# Notebook: an antibody Fv against a chlamydial KTSC domain-containing protein

The target is the KTSC domain-containing protein from Chlamydiales bacterium 38-26.

Target sequence: MENRKSITCGIGFADSEALSFKSDKDTVTVYLQAWNGVILKIEFIDYLCFFNLNTQYISDLCENSTGDLLQKVLDRHYQEIPFDHGYKLYQFIDISDDPVTEIVCKNLLITDVKDYP

Starting Fv, with heavy and light chains each numbered sequentially: VH: EVQLVESGGGLVKPGGSLRLSCAASGFTISDKSMSWVRQTPEKRLEWVATIYGPKGYTYFPDSVQGRFTISRDNAKNSLYLQMNSLRAEDTAVYYCARQIVSLTEPKFASWGQGTTVTVSS VL: DIVMTQTPLSLSVTPGQPASISCKSSQSLVDYQGKNYLNWYLQKPGQSPQLLIYLNTNRASGVPDRFSGSGSGTDFTLKISRVEAEDVGVYYCLQTMEPPHTFGGGTKVEIK

The predicted pose of the binder on its target:
Amino acid sequence: MENRKSITCGIGFADSEALSFKSDKDTVTVYLQAWNGVILKIEFIDYLCFFNLNTQYISDLCENSTGDLLQKVLDRHYQEIPFDHGYKLYQFIDISDDPVTEIVCKNLLITDVKDYP
Amino acid sequence: EVQLVESGGGLVKPGGSLRLSCAASGFTISDKSMSWVRQTPEKRLEWVATIYGPKGYTYFPDSVQGRFTISRDNAKNSLYLQMNSLRAEDTAVYYCARQIVSLTEPKFASWGQGTTVTVSS
Amino acid sequence: DIVMTQTPLSLSVTPGQPASISCKSSQSLVDYQGKNYLNWYLQKPGQSPQLLIYLNTNRASGVPDRFSGSGSGTDFTLKISRVEAEDVGVYYCLQTMEPPHTFGGGTKVEIK
């Protein structure tokens, strides 16, 4: 928890409703409806791992530089883990402050979209 | 061309009620985020209320929460601010504004000319 | 609530000279990509406010290039490179990072 850092954007994640969690081989895409009705599209391109409890309500989106899932994924991905590998554990947090969706990825991209597909 | 025209301001005693109207032309308000912003006699600007997008989520700062409500009438293309339990600190010029809610260009866009509310004994 | 502090309260400027207005926020306005959610508005005498700058550095449509915004995080500056008579009015900063969206107290700009 102390290594866990909230992702900041111009529309907060508190009181968000998850509309979908979608994945293919290359990308995890999450759609949230924010507290003000804006639809946020959150993309994780070239992810290594996707764990999802399919929770309806989201209170925060965080990145974490440590964690059991991150370590397990890095151990599997690398023969010798580089110091500067760049991977993080991204965590969607529910109202109980628990991580309910986790993605191992280097970066994310957040955009607002007009309509939910 | 976009126009917003406020009306319904006036003199009211503390504890009273007043309903402000904002007539919109040049666009349809039903799917837009619309706001009320007030300017006090000291020329401070304060956000007062927003109704968001077609779903109509509403938001109010604590200073007016529970006393003010915001609504729109799509048939009349009009926005309303119902103000109850008015206090002296609610004295202001009230502007109607179109709010753009986005990550790329957040703003209070088109503004009306304002309507004056005076709360005094 | 994010408190926005503007300085100075007023400026008296000789035409053609620069002006600089400061806006400070009680909390950071920068997002994960480095965008700053700070807007600048001008209210000319007898008019409603009009947008000058959004996201700290982007001029709104029709705004002359003598207006520029700078700074990041909690400290922001609006600069007018050469003040003209049409620039008279009250300038406000606005944070759009989190509700309630809050304005600075205003800076009155006059021509001497």

Every structure and every binding effect below is computed, taken from a structure prediction model's scoring of the interface, and none has been measured.

## CDR-L1, CDR-L3 and CDR-H3

**Trial 1.** The substitutions are light Y32->I/M97->L. Predicted binding affinity following Y32->I/M97->L turns out far lower, so the starting design stays the reference. In it, light Y32 in CDR-L1 lies against target I7, L108 and I110, its side chain hydrogen-bonds to the backbone of I110, and its own backbone bonds to T8. Light M97 in CDR-L3 covers target C9. Neither new side chain can be placed reliably, so their contacts are unknown. Isoleucine has no hydroxyl to replace tyrosine's hydrogen bond, which may contribute, but the pair cannot be separated.

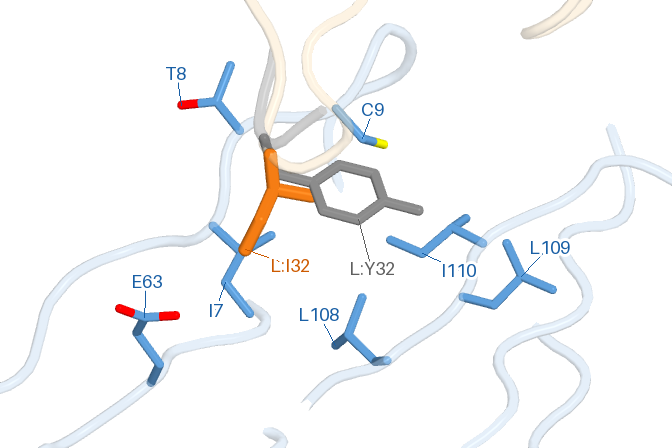
Light Y32->I in close-up, with the old side chain in gray, the new one in orange and target residues, including I7, T8 and I110, in blue. In every panel, a dashed line is a polar contact in that particular model; a bond that most other predictions lack is treated as absent in the text.

**Trial 2.** The substitution is heavy A109->E, in CDR-H3. Once it is made, the interaction with the target is predicted to be strengthened, and E109 is carried forward into the reference. Neither the alanine nor the glutamate has a steady contact with the target. The change adds a negative charge away from the modelled contacts, and those contacts do not explain the gain.

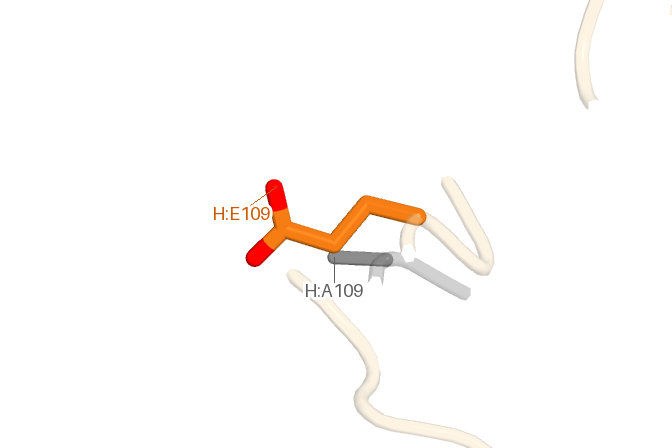
Heavy A109->E in close-up, with no target residue close enough to be drawn.

## CDR-H2 and CDR-H3 near W35 and D112

**Trial 3.** The substitutions are heavy Y52->F/S102->E. Together they likely disfavor complex formation, and the reference is kept. Heavy F52 in CDR-H2 rests against target W35 and N36 just as Y52 does. In CDR-H3, S102 only grazes target I11 and D112, while E102 sits firmly against D112. Nearby, heavy L103 loses contact with C9 and I110, and light Y32 loses a backbone hydrogen bond to T8, though light D31 gains contact with C9. A side chain larger than serine may be hard to accommodate at 102, but the trial does not isolate that position.

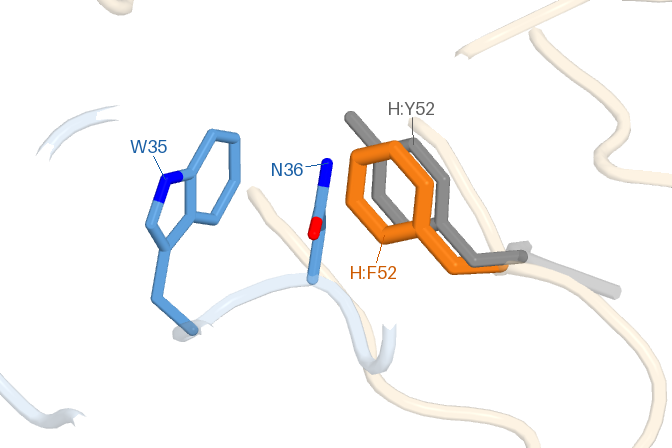
Heavy Y52->F in close-up, with target residues W35 and N36.

**Trial 4.** The substitution is heavy S102->F. Predicted binding affinity following S102->F turns out far lower, and the reference is unchanged. The phenylalanine gains contact with target D112, and light D31 gains contact with C9. Meanwhile heavy L103 gives up C9, I110 and T111. This time position 102 changes alone, and the result again suggests that a bulky side chain there comes at its neighbor's expense.

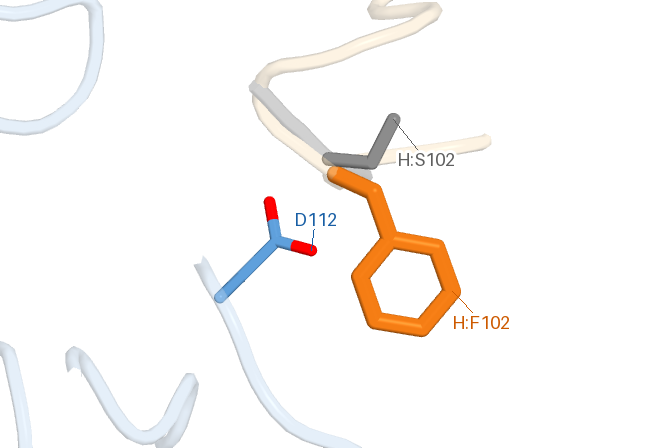
Heavy S102->F in close-up, with target residue D112.

**Trial 5.** The substitutions are heavy Y57->F/light P99->A. Once both are made, the interaction with the target is predicted to be strengthened, and both join the reference. Heavy Y57 in CDR-H2 hydrogen-bonds to target Q33 and lies against N36 and G37. F57 gives up that bond but covers Q33, N36 and G37. Light A99 in CDR-L3 still touches W35, as P99 did. Phenylalanine keeps the aromatic ring, which may be what matters most at 57, though the gain cannot be assigned to either substitution.

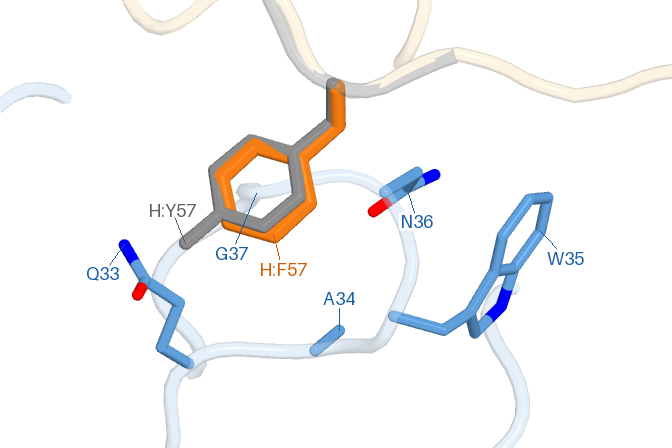
Heavy Y57->F in close-up, with target residues including Q33, N36 and G37.

## The light chain over T8, C9 and G10

**Trial 6.** The substitutions are light Y37->N/M97->E. This pair likely disfavors complex formation strongly, and neither change is kept. In CDR-L1, Y37 lies against target G10, whereas N37 only brushes it. In CDR-L3, M97 covers T8 and C9, whereas E97 makes a hydrogen bond to T8 instead. Light V30 and Y32 each lose a backbone hydrogen bond to T8, and heavy L103 moves off G10. New contacts from heavy V101 to V38, heavy L103 to L40 and light D31 to C9 do not make up for this in the prediction. Both new side chains are more polar and offer less greasy surface, a plausible shared cause.

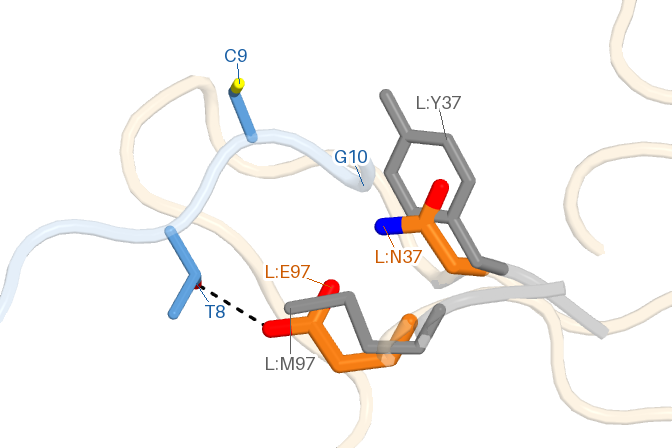
Light Y37->N and M97->E in close-up, with target residues T8, C9 and G10.

**Trial 7.** The substitution is light D31->W, in CDR-L1. Predicted binding affinity following D31->W turns out far lower, and D31 stays in the reference. The aspartate makes only light contact with target T8, C9 and G10. The tryptophan has no reliable modelled position, so its contacts cannot be read. It is much larger than aspartate and may simply not fit.

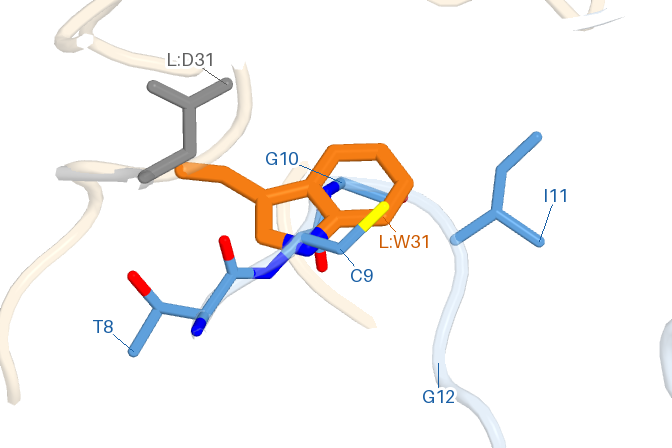
Light D31->W laid onto the earlier design's pose, with target residues including T8, C9 and G10.

**Trial 8.** The substitutions are light Y32->F/A99->S. Once they are made, the interaction with the target is predicted to be badly undermined, and the reference stands. F32 still lies against target I7, L108 and I110 and keeps its backbone bonds to T8, but the side-chain hydrogen bond to the backbone of I110 is gone. S99 has only slight contact with W35, where A99 sat closely. Heavy K55 gains a hydrogen bond to Q33 and heavy V101 gains contact with V38, while heavy F57 loses Q33 and light V30 loses its backbone bond to T8. The missing tyrosine hydroxyl is a likely contributor, though A99->S may also matter.

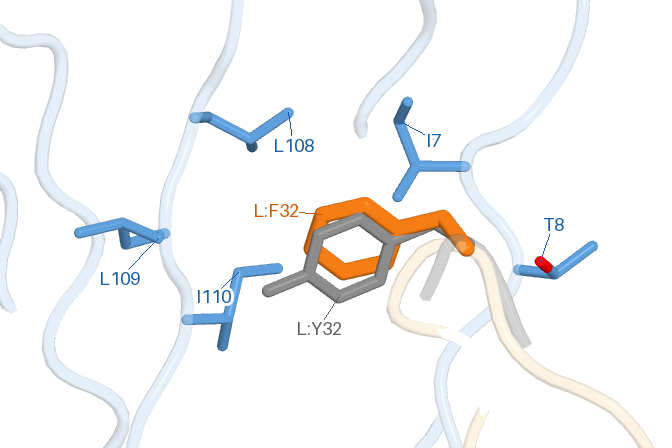
Light Y32->F in close-up, with target residues including I7, T8, L108 and I110.

## Heavy-chain loops and light CDR-L1

**Trial 9.** The substitutions are heavy S102->R/light T96->L. The pair likely disfavors complex formation, and the reference is retained. R102 forms a salt bridge with target D112, a contact S102 lacks. Light L96 in CDR-L3 grazes G10 just as T96 does. A favorable charge pairing therefore does not rescue the design in the prediction. The size of arginine may again be a burden at 102, but T96->L cannot be excluded as a cause.

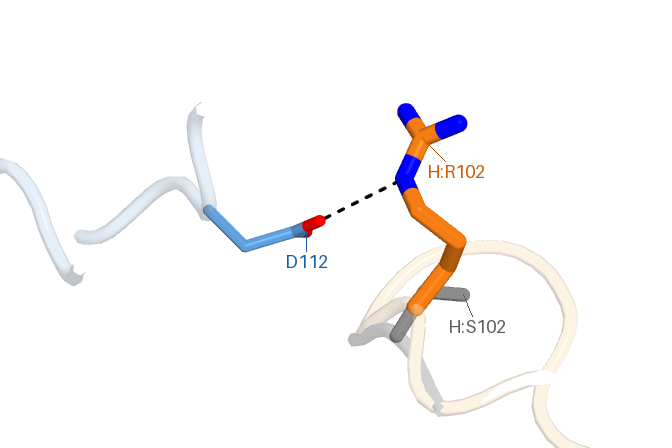
Heavy S102->R in close-up, with target residue D112.

**Trial 10.** The substitutions are heavy F57->L/V101->I. Predicted binding affinity following F57->L/V101->I turns out far lower, and the reference keeps both original residues. F57 covers target Q33, N36 and G37, while L57 has only a glancing contact with W35. In CDR-H3, I101 settles against V38, which V101 touches only lightly, and heavy K55 gains a hydrogen bond to Q33. Leucine lacks phenylalanine's flat aromatic ring, which may explain the lost coverage. The share due to V101->I is unknown.

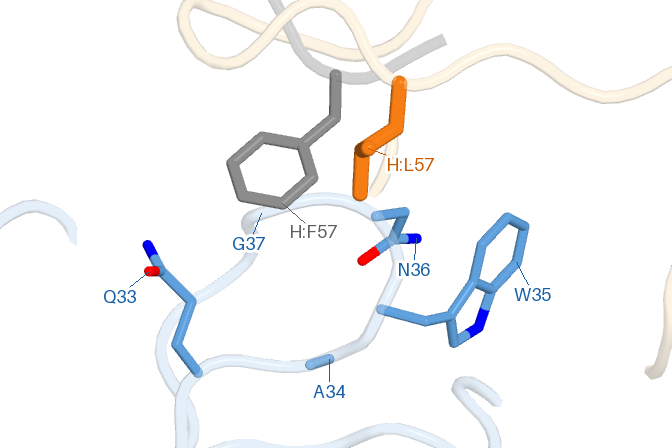
Heavy F57->L in close-up, with target residues including Q33, W35, N36 and G37.

**Trial 11.** The substitution is light Y37->F. Once it is made, the interaction with the target is predicted to be preserved as in the reference, and Y37 is retained. Both side chains lie against target G10. The aromatic ring appears to be enough here, with the hydroxyl adding little.

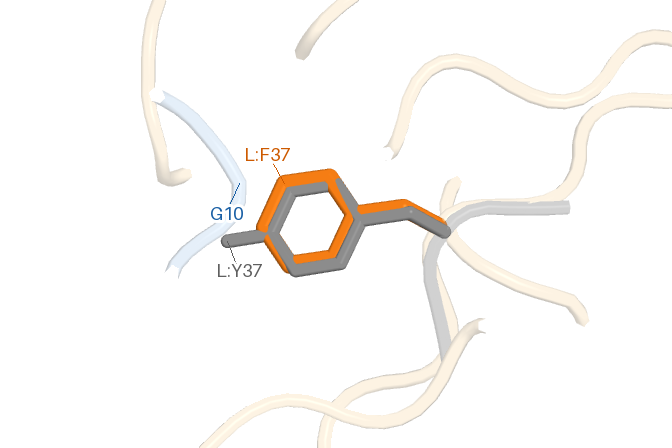
Light Y37->F in close-up, with target residue G10.

**Trial 12.** The substitutions are heavy F57->R/Y59->G, both in CDR-H2. They likely disfavor complex formation strongly, and the reference does not change. R57 hydrogen-bonds to the backbone of target W35 and touches that residue, but gives up Q33, N36 and G37. Y59 covers W35, while G59 has no steady contact. Heavy V101 gains V38. Glycine has no side chain with which to cover W35, a probable part of the loss, although the effects of the two substitutions are not separated.

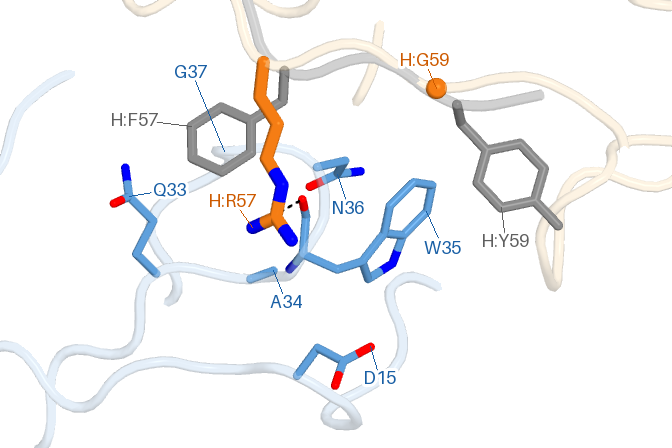
Heavy F57->R and Y59->G in close-up, with target residues including Q33, W35, N36 and G37.

## Light position 32 and heavy position 57

**Trial 13.** The substitutions are heavy S102->T/light Y32->E. Predicted binding affinity following S102->T/Y32->E turns out far lower, and neither is carried forward. Neither new side chain can be placed with confidence, so no contacts can be compared. The glutamate would bring a negative charge to a spot where Y32 meets greasy I7, L108 and I110, which is probably unfavorable. What S102->T contributes is unclear.

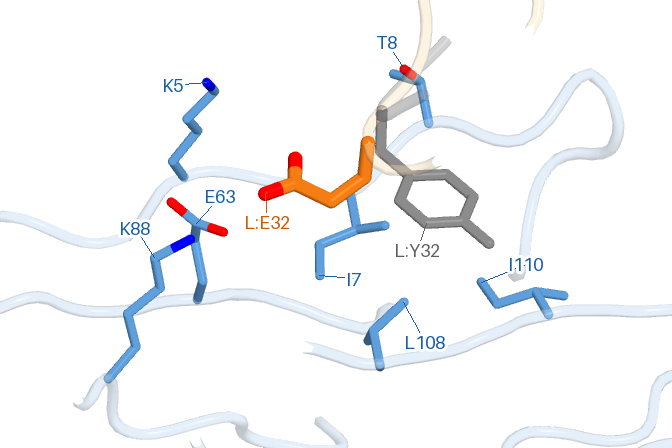
Light Y32->E in close-up, with target residues including I7, T8, L108 and I110.

**Trial 14.** The substitution is light Y32->N. Once it is made, the interaction with the target is predicted to be severely undermined, and Y32 remains in the reference. N32 keeps I7 and hydrogen-bonds to the backbone of T8, but loses L108 and I110. Light V30 loses its backbone bond to T8, and heavy F57 loses Q33. New contacts appear from heavy K55 to Q33, heavy L103 to L40 and light D31 to C9. Asparagine is probably too small and polar to replace tyrosine, and here position 32 is tested alone.

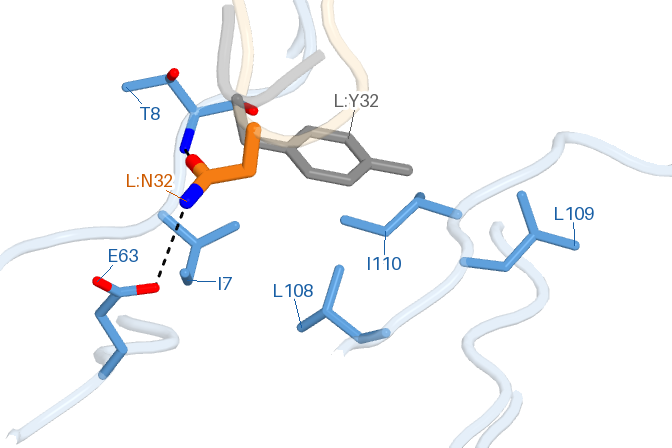
Light Y32->N in close-up, with target residues including I7, T8, L108 and I110.

**Trial 15.** The substitution is heavy F57->K. It likely disfavors complex formation strongly, and F57 stays. K57 hydrogen-bonds to the backbone of target W35 but no longer covers Q33, N36 and G37. Heavy K55 gains a hydrogen bond to Q33, and heavy V101 gains V38. A flexible, charged chain is a poor substitute for an aromatic ring, which plausibly accounts for the drop.

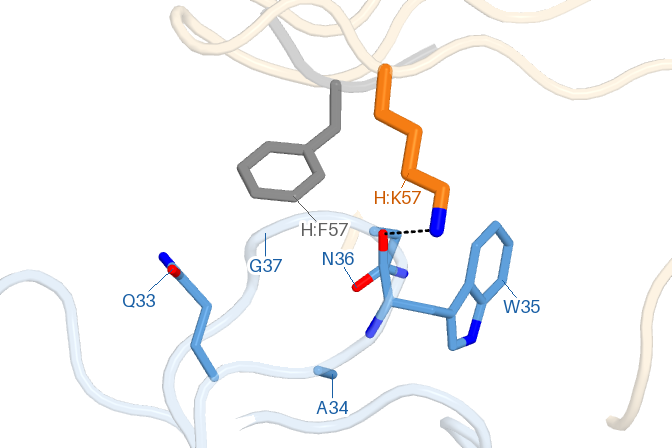
Heavy F57->K in close-up, with target residues including Q33, W35, N36 and G37.

## CDR-H2 and CDR-H3

**Trial 16.** The substitutions are heavy P54->D/Q99->E, in CDR-H2 and CDR-H3. Predicted binding affinity following P54->D/Q99->E turns out higher, and both enter the reference. None of the four side chains, old or new, has a steady target contact. Both substitutions add negative charge, but the contacts offer no explanation, and the gain belongs to the pair.

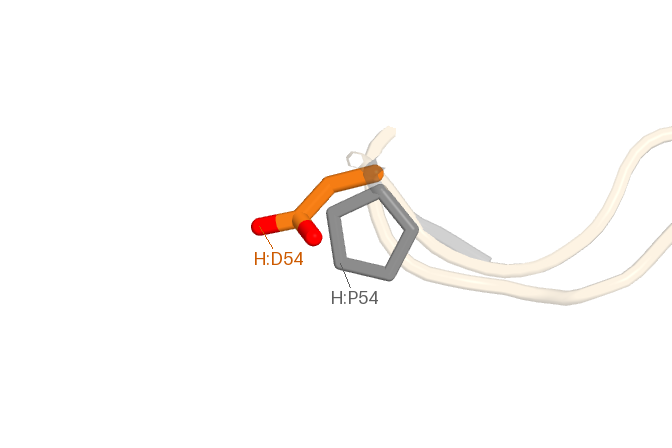
Heavy P54->D in close-up, with no target residue close enough to be drawn.

**Trial 17.** The substitution is heavy L103->I, in CDR-H3. Once it is made, the interaction with the target is predicted to be undermined, and L103 is kept. I103 retains C9, I11, I110, T111 and D112, along with its backbone hydrogen bond to D112, but loses G10. Light Y32 loses a backbone bond to T8 and light M97 loses C9, while light D31, Y32 and Y37 gain contacts with C9. Isoleucine is as greasy as leucine but branches differently, so shape may be the issue.

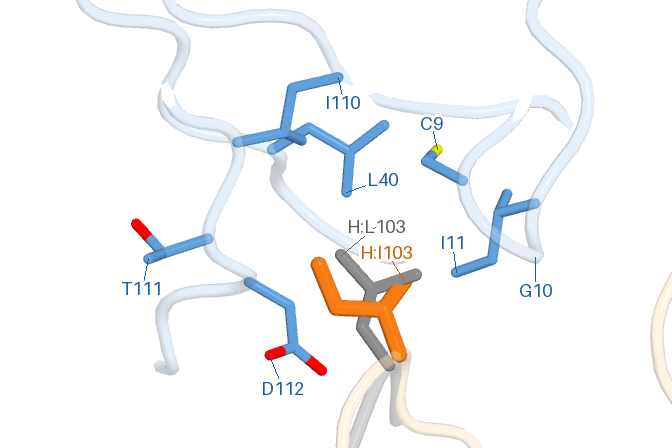
Heavy L103->I in close-up, with target residues including C9, G10, I110, T111 and D112.

## The whole interface

The overall best is the reference after trial 16. It carries heavy P54->D, Y57->F, Q99->E and A109->E with light P99->A, and is predicted to bind far better than the starting design.

Final Fv, heavy and light chains: VH: EVQLVESGGGLVKPGGSLRLSCAASGFTISDKSMSWVRQTPEKRLEWVATIYGDKGFTYFPDSVQGRFTISRDNAKNSLYLQMNSLRAEDTAVYYCAREIVSLTEPKFESWGQGTTVTVSS VL: DIVMTQTPLSLSVTPGQPASISCKSSQSLVDYQGKNYLNWYLQKPGQSPQLLIYLNTNRASGVPDRFSGSGSGTDFTLKISRVEAEDVGVYYCLQTMEAPHTFGGGTKVEIK

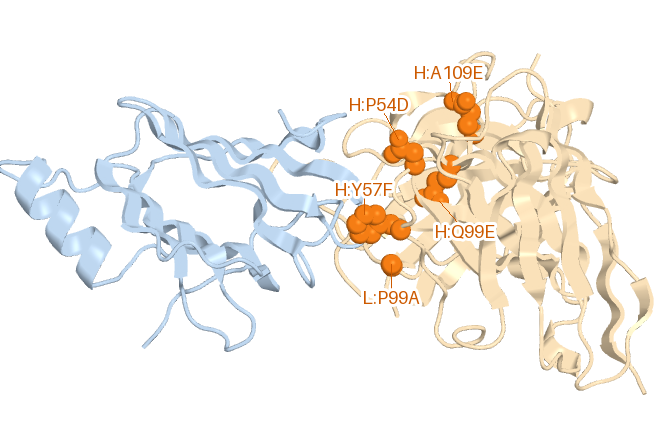
The whole final complex, with the target in pale blue, the binder in pale orange and the side chains that differ from the start as orange spheres.

## What this target wants from a binder

The predictions favor a mostly greasy, aromatic surface with a few well-placed hydrogen bonds. The clearest requirement is tyrosine at light 32, against target I7, L108 and I110. Asparagine fails there alone, and isoleucine, phenylalanine and glutamate fail in pairs. Heavy 57 favors an aromatic side chain over Q33, N36 and G37. Lysine alone is strongly disfavored, as are the pairs containing leucine or arginine.

Light 37 accepts tyrosine or phenylalanine against G10. Heavy 103 favors leucine over isoleucine. At heavy 102, small serine is the safest choice: phenylalanine is strongly disfavored alone, and every pair with a larger residue there also loses, even one that gains a salt bridge to D112. At light 31, tryptophan is best avoided.

Other positions are less certain. Heavy Y52 and Y59 and light A99 all touch W35, and light M97 covers T8 and C9, but their replacements were tested only alongside other changes. Acidic residues at heavy 109, and at 54 and 99 together, are predicted to help without touching the target, so they are worth keeping while their cause stays open.